# Minibinder design against Streptococcus FliJ

The target is the flagellar protein FliJ from Streptococcus.

Target sequence: MIDQEIWKKRRQLEELEEDYYRSRKKIENEKEECDYRLNDLHRMLEGKHTVASHMLSQIEGDTSMLHYRLNQLATDFSQQMDLAYRKRLDQLETEEIKAKQKYSREYRELDEELTRILAKQRHIQDKRE

Starting binder sequence: SRNTEILKKVLMLFVELQGKVNADSSLALARDPAKRFVEELAGAGLSPEDAQEVFDEGERRFG

The two are predicted to dock like this:
């Protein structure tokens, strides 16, 4: 009876730690994927900017304004992609904080319960002896 | 015209990029830079109708 309660609480603590580890790993993987996708988008932007610049050079007439505006477009894309990445990273960091707070609270609650059960077991053993 | 076809190809490059950004659940842009660039292309002779063709094609290919 009391041994079964102890075993159950220790198992719950183990499951909580495993769940927290998986949550942290998932968030870390999402950060890595976000960074990879952002870098891939920047490589694509640079390639498209280069190709577009070559194409504009084929247009008849003075293209200096078009090249200037193309450079502004590329800068705008780059800045917006960086801002979206920062926003997403901030969201993931918030998720990390929330996951840690939830883990810390739930761990404390289970550990306090286990401590009470262990104290109860010791009390029972003392009376029997 | 040849200039029109070149401008449409240039616009399509960035419509494609916009489509890839929009499809990325990790990144969301607050603005649409390709649509803002259309105003500059209009100054170079790309009609609103030709620009809309590019956006429609882009939606079909990358939407």
């Amino acid at each position: 009876m009391i041994d079964q309660e102890i075993w159950k609480k220790r198992r719950q603590l183990e499951e909580l730690e495993e769940d927290y580890y998986r949550s942290r790993k998932k968030i870390e993987n999402e950060k890595e994927e976000c960074d990879y996708r952002l870098n891939d988008l920047h490589r694509m932007l640079e390639g498209k900017h280069t190709v577009a610049s070559h194409m504009l050079s084929q247009i008849e007439g003075d293209t200096s304004m078009l090249h200037y505006r193309l450079n502004q477009l590329a800068t705008d894309f780059s800045q917006q992609m960086d801002l979206a990445y920062r926003k997403r990273l901030d969201q993931l960091e918030t998720e990390e904080i929330k996951a840690k707070q939830k883990y810390s609270r739930e761990y404390r609650e289970l550990d306090e319960e286990l401590t009470r059960i262990l104290a109860k077991q010791r009390h029972i053993q003392d009376k029997r002896e | 015209s040849r200039n029109t076809e070149i401008l449409k190809k240039v616009l399509m490059l960035f419509v494609e990029l916009q489509g890839k950004v929009n499809a990325d659940s990790s990144l969301a842009l607050a603005r649409d830079p390709a649509k803002r660039f259309v105003e500059e292309l209009a100054g170079a002779g790309l009609s609103p109708e030709d620009a809309q063709e590019v956006f429609d094609e882009g939606e079909r290919r990358f939407g």

All structures and outcomes here are computational predictions, and none has been tested by experiment.

## 1. Ala30→Val/Ala34→Gly/Glu40→Leu

With Ala30→Val/Ala34→Gly/Glu40→Leu introduced, predicted affinity falls below that of the template, the best design so far and for now the starting binder. All three positions lie in the binder's second helix. Leu40 gives up glutamate's salt bridge to target Arg69 and rests against target Leu73, while positions 30 and 34 lose their marginal contacts. The missing charge pair and glycine's low helix propensity are both plausible costs, but cannot be separated here.

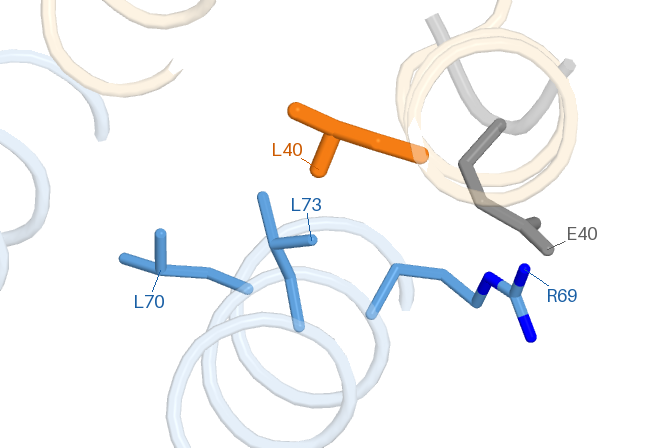
Glu40→Leu beside target Arg69, Leu70 and Leu73, with the old side chain gray, the new one orange and target residues blue. In every panel, a dashed line is a polar contact in that particular model; a bond that most other predictions lack is treated as absent in the text.

## 2. Leu17→Lys

The binder bearing Leu17→Lys is predicted to underperform the template by a wide margin. Leu17, in the first helix, sits among target Met44, Leu45, Lys48 and Phe77. With lysine there, no reliable bound structure emerges. The likely cause is a positive charge forced into a largely nonpolar site that already has a target lysine at its edge.

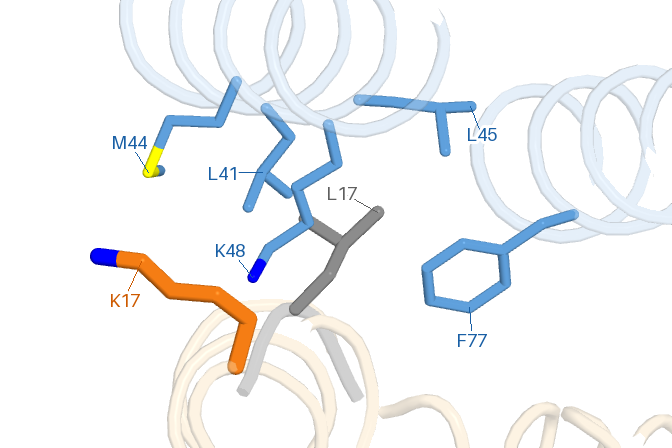
Leu17→Lys with target Leu41, Met44, Leu45, Lys48 and Phe77.

## 3. Val10→Met

Predicted affinity after Val10→Met is essentially unchanged. Methionine meets the same target residues from the first helix as valine does: Ala52, Met55 and Leu56. The site appears to accommodate a longer nonpolar side chain without rewarding it, and the template keeps Val10.

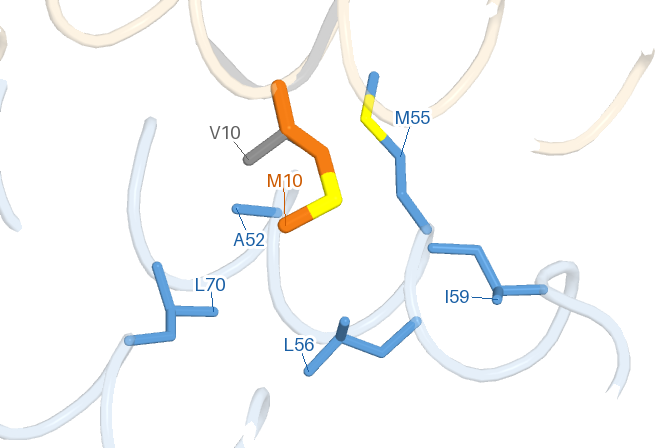
Val10→Met with target Ala52, Met55, Leu56, Ile59 and Leu70.

## 4. Arg31→Asp

With Arg31→Asp introduced, modelled affinity holds steady. Arg31, in the second helix, lies against target Gln80 and hydrogen-bonds to it through its own backbone, whereas aspartate only grazes that residue. Tolerance of a charge reversal suggests that this contact contributes little. The mutation is not carried forward.

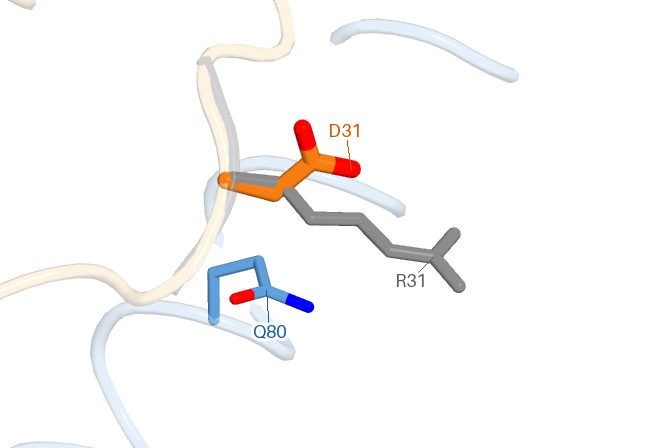
Arg31→Asp beside target Gln80.

## 5. Asn3→Tyr/Leu13→Phe/Ala44→Asp

The binder bearing Asn3→Tyr/Leu13→Phe/Ala44→Asp is predicted to fall far short of the template. In the template's first helix, Asn3 touches target Ile59 and hydrogen-bonds to the backbone of target Glu60, while Leu13 fits among target Lys48, Val51, Ala52 and Met55. Ala44, in the second helix, meets target Leu66. The mutant cannot be placed on the target with confidence. Either aromatic ring could crowd its site, and aspartate brings charge to a nonpolar contact, but no single cause is established.

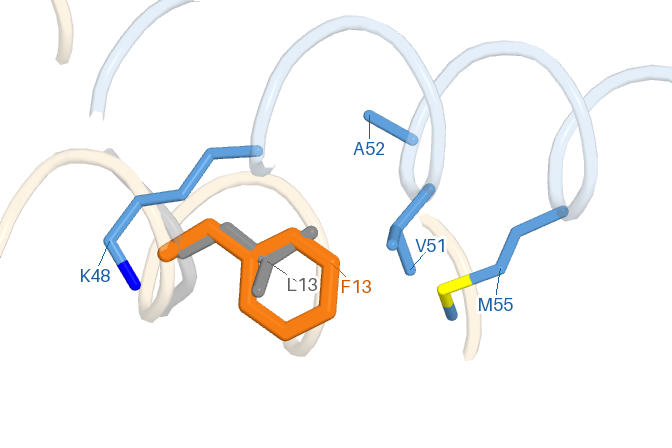
Leu13→Phe with target Lys48, Val51, Ala52 and Met55.

## 6. Leu13→Met/Phe37→Tyr/Leu41→Gln

Computed affinity after Leu13→Met/Phe37→Tyr/Leu41→Gln is reduced. Met13 keeps three of leucine's partners but loses target Met55. In the second helix, Tyr37 stays against target Arg69 and Leu73 but loses target Leu70, and Gln41 remains peripheral, as leucine is. Thinner nonpolar packing on both helices may explain the decline, so the template stands.

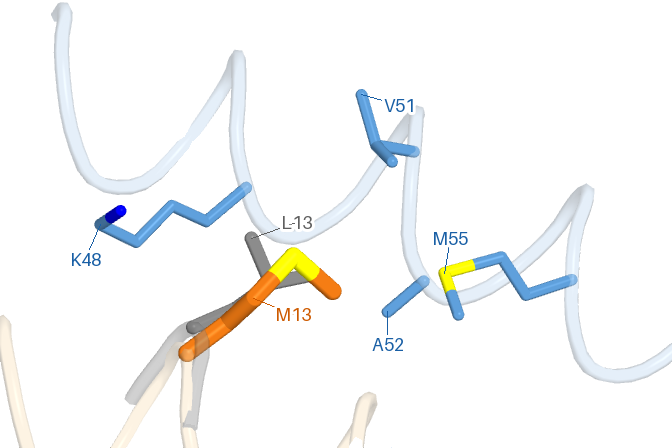
Leu13→Met with target Lys48, Val51, Ala52 and Met55.

## 7. Val10→Thr/Phe14→Leu/Phe37→Val

With Val10→Thr/Phe14→Leu/Phe37→Val introduced, predicted affinity falls sharply. Phe14, in the first helix, spans target Lys48, Ala52, Leu70, Leu73 and Phe77, but leucine reaches only Leu70 and Leu73. Val37 retains just target Leu73, and the more polar Thr10 loses target Met55. Shrinking both aromatic residues at once probably leaves the center of the interface underfilled, although each mutation's share is unknown.

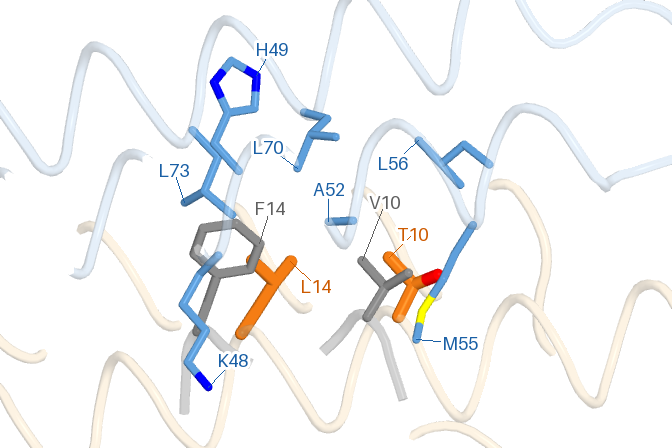
Phe14→Leu and Val10→Thr with target Lys48, His49, Ala52, Met55, Leu56, Leu70 and Leu73.

## 8. Arg36→Lys

The binder bearing Arg36→Lys is expected to perform like the template. Arg36 forms a salt bridge from the second helix to target Asp76, which lysine only brushes. Either the bridge is worth little, as is common for exposed charge pairs, or a nearby positive charge suffices. The template keeps arginine.

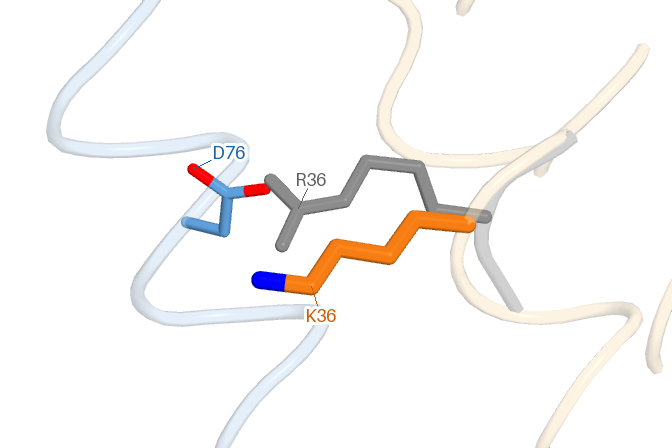
Arg36→Lys beside target Asp76.

## 9. Leu27→Phe/Arg31→Met/Pro33→Lys

Modelled affinity after Leu27→Phe/Arg31→Met/Pro33→Lys is reduced. In the loop between the first two helices, Phe27 keeps leucine's contacts with target Leu38, Leu41, Ala84 and Tyr85 and adds target Arg37. Met31 gains target Phe77 but loses the backbone hydrogen bond to target Gln80. Lys33, in the second helix, keeps proline's contact with target Asp76 but not with Phe77.

Elsewhere, binder Arg36 moves close to the like-charged target Arg69, and binder Phe14 loses target Lys48. These costs may outweigh the added contacts, and the mutations are dropped.

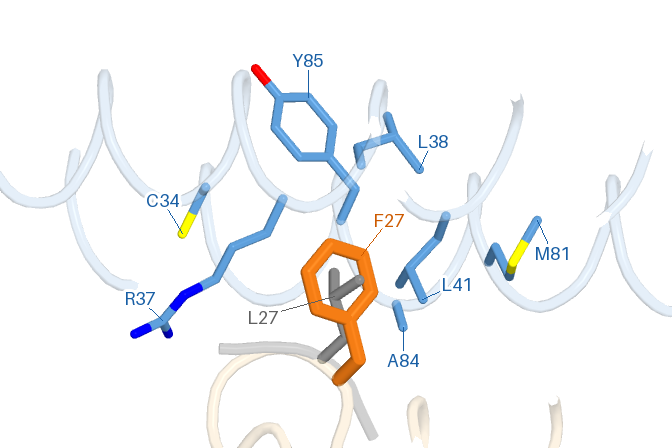
Leu27→Phe with target Cys34, Arg37, Leu38, Leu41, Met81, Ala84 and Tyr85.

## 10. Pro33→Glu

With Pro33→Glu introduced, predicted affinity rises, and this design becomes the template. Proline lies against target Asp76 and Phe77, whereas glutamate lies against Phe77 and Gln80 and forms no salt bridge. Neighboring contacts rearrange: binder Ser26 reaches target Arg37, and binder Leu29 reaches target Tyr85 and Arg88. In exchange, binder Val10 loses target Leu56, and binder Phe14 loses target Leu73 and Phe77.

Removing proline may let the start of the second helix settle more favorably. That is unlikely to be enough in every setting, since design 9 also replaces it, with lysine and alongside other mutations.

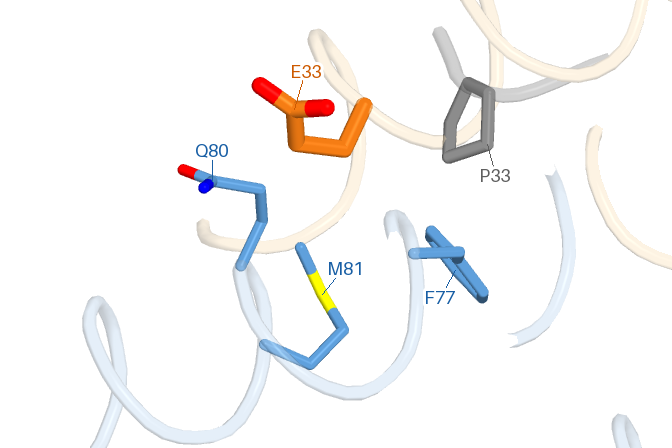
Pro33→Glu with target Phe77, Gln80 and Met81, the old binder superimposed on the new pose.

## 11. Glu40→Arg

The binder bearing Glu40→Arg is predicted to do much worse than the new template. Glu40 pairs with target Arg69 and touches target Leu73. Arginine leaves both and forms a salt bridge with target Asp76. The binder's loop also loosens, with Ser26 losing target Arg37 and Leu27 losing target Leu41, although the first helix gains contact with target Met44 and Leu45. On this template, the new charge pair apparently fails to offset the lost packing, and Glu40 stays.

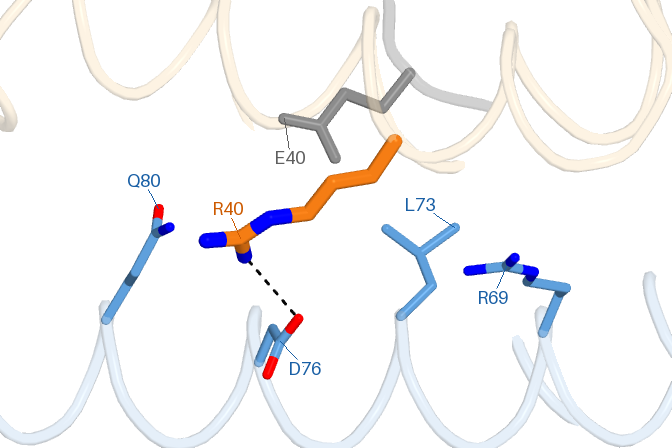
Glu40→Arg with target Arg69, Leu73, Asp76 and Gln80.

## 12. Leu27→Met/Ala34→Arg/Leu41→Met

Computed affinity after Leu27→Met/Ala34→Arg/Leu41→Met is greatly reduced. In the template, binder Ala34 rests against target Phe77 and binder Leu41 against target Leu73, but neither replacement holds a stable contact. The whole binder shifts, taking position 27 from target Arg37 and Leu41 to target Ala84 and breaking the hydrogen bond from binder Asn3. A long, charged arginine in an alanine-sized space could drive that movement, though this design does not isolate it.

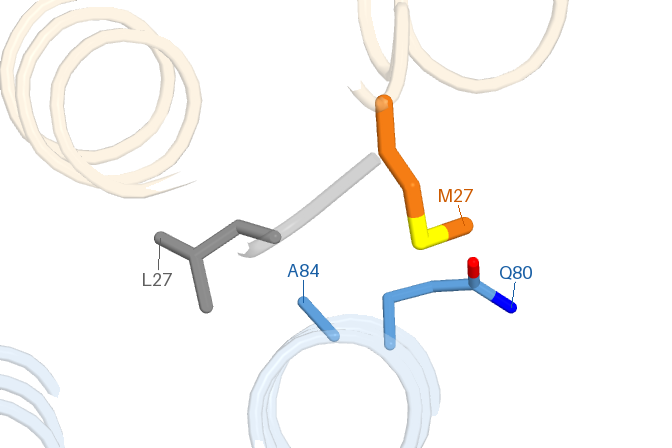
Leu27→Met with target Gln80 and Ala84, the old binder superimposed on the new pose.

## 13. Leu13→Glu/Phe14→Gln/Ala30→Phe

With Leu13→Glu/Phe14→Gln/Ala30→Phe introduced, expected affinity drops steeply. Glu13 gains a salt bridge to target Lys48 but loses target Ala52 and Met55. Gln14 only skims the target residues that phenylalanine covers, Lys48, Ala52 and Leu70. Position 30 moves from target Leu41 and Met81 to target Phe77 and Gln80, and the binder's loop loses packing. The new salt bridge probably cannot repay the loss of two central hydrophobic side chains, and Phe30 may add to the cost.

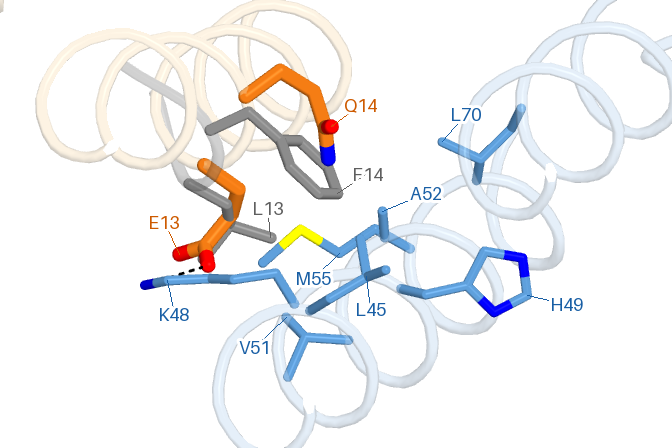
Leu13→Glu and Phe14→Gln with target Leu45, Lys48, His49, Val51, Ala52, Met55 and Leu70.

## 14. Lys9→Arg

The binder bearing Lys9→Arg is predicted to match the template. Both side chains lie along target Met55 from the first helix, presumably through their aliphatic stems. Binder Arg2 loses its hydrogen bond to the backbone of target Gln58 at no evident net cost. The template keeps Lys9.

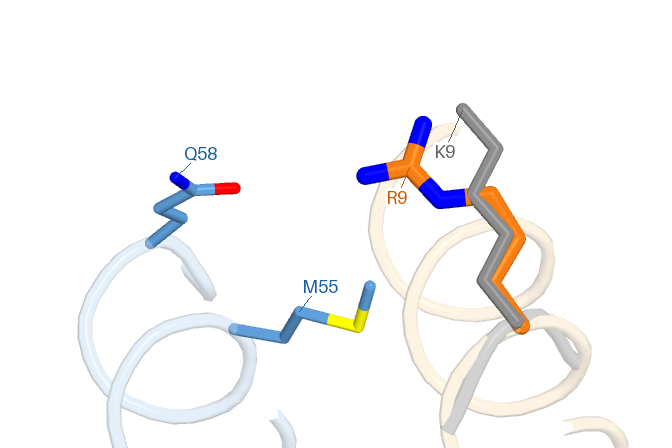
Lys9→Arg with target Met55 and Gln58.

## 15. Leu27→Met/Leu29→Trp/Glu40→Arg

Predicted affinity after Leu27→Met/Leu29→Trp/Glu40→Arg is improved, and all three mutations enter the template. Trp29, at the start of the second helix, keeps leucine's contacts with target Ala84, Tyr85 and Arg88 and extends to target Cys34, Arg37, Leu38 and Leu41. Its broad ring thus spans two helical stretches of the target. Met27 preserves the contacts with target Arg37 and Leu41. Arg40 again trades target Arg69 for Asp76, but this time stays against target Leu73.

Trp29 is the most plausible source of the gain, although it is not tested alone. Arg40 and Met27 each appear in a much poorer design (11 and 12), so their effects may depend on the surrounding residues.

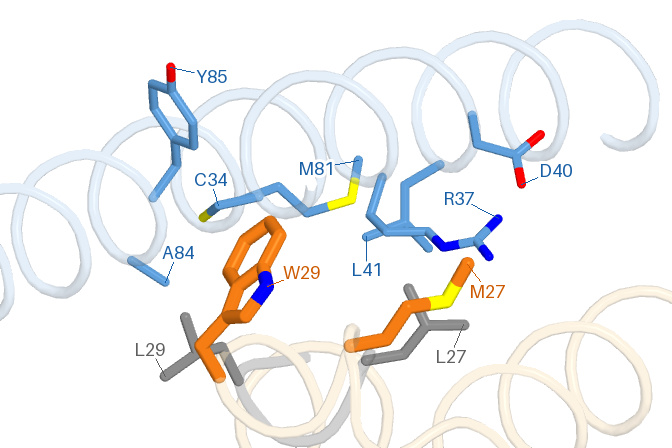
Leu29→Trp and Leu27→Met with target Cys34, Arg37, Asp40, Leu41, Met81, Ala84 and Tyr85.

## 16. Glu33→Gln

With Glu33→Gln introduced, modelled affinity stays about level. Glutamine keeps the contacts with target Phe77 and Gln80 and adds target Ala84, while binder Ser26 gains a hydrogen bond to the target's own Glu33. Negative charge at binder position 33 therefore seems dispensable, consistent with a structural explanation for design 10. The template keeps glutamate.

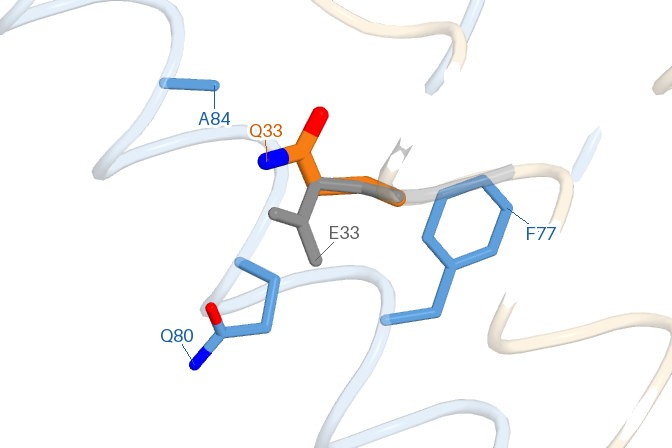
Glu33→Gln with target Phe77, Gln80 and Ala84.

## 17. Arg2→Glu/Leu17→Lys/Asp24→Ser

The binder bearing Arg2→Glu/Leu17→Lys/Asp24→Ser is predicted to trail the template badly. In the template, Arg2 is only lightly in contact with target Gln58, Asp24 in the loop forms a salt bridge with target Arg37, and Leu17 still fills its nonpolar site. The mutant yields no trustworthy complex. Lys17 alone has the same effect in design 2, making it the likely cause and leaving the other two mutations unresolved.

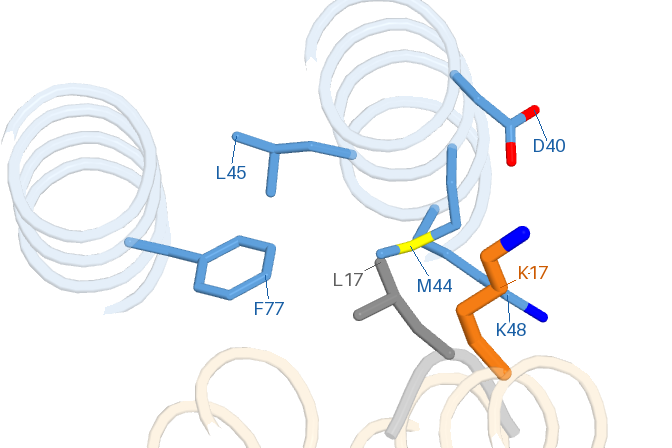
Leu17→Lys with target Asp40, Met44, Leu45, Lys48 and Phe77.

## The best design and what FliJ favors

Design 15 is the best overall, carrying Leu27→Met/Leu29→Trp/Pro33→Glu/Glu40→Arg relative to the start. It is predicted to bind far better than the starting binder, with a confidently modelled interface.

Final binder sequence: SRNTEILKKVLMLFVELQGKVNADSSMAWARDEAKRFVERLAGAGLSPEDAQEVFDEGERRFG

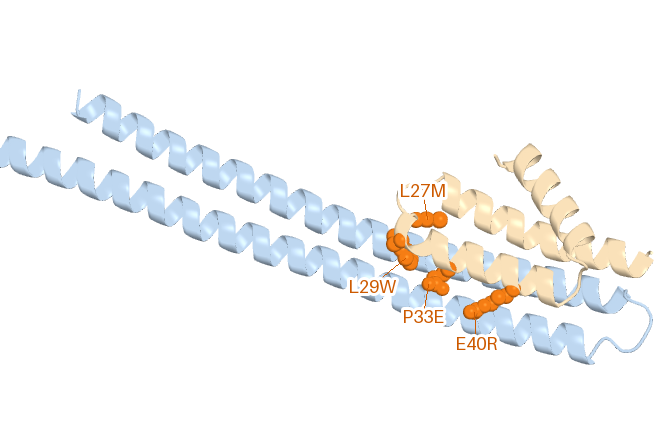
The final complex, with the target pale blue, the binder pale orange and side chains that differ from the start as orange spheres.

The predictions favor a hydrophobic face on the binder's first helix, formed by Ile6, Leu7, Val10, Leu13, Phe14 and Leu17, covering the target from Met44 to Ile59. The clearest single case is Leu17, where lysine is strongly disfavored. Position 10 accepts valine or methionine. Leu13, Phe14 and the second helix's Phe37 appear worth keeping, since every design that replaces them does worse, though always with several mutations at once.

Along the second helix, the predictions favor a large aromatic at position 29, between target Leu38, Leu41 and Tyr85, with nonpolar position 27 beside it. Glutamate or glutamine suits position 33. Alanine at 34 and leucine at 41, facing target Phe77 and Leu73, remain the best-supported choices.

Charged residues fit best at the rim, where binder Glu16, Asp24 and Arg40 pair with target Lys48, Arg37 and Asp76. Arg40 is supported only together with Met27 and Trp29, while positions 9, 31 and 36 tolerate the substitutions tried. Above all, the predictions argue against burying charge, shrinking the central aromatics or giving up nonpolar packing to gain a salt bridge.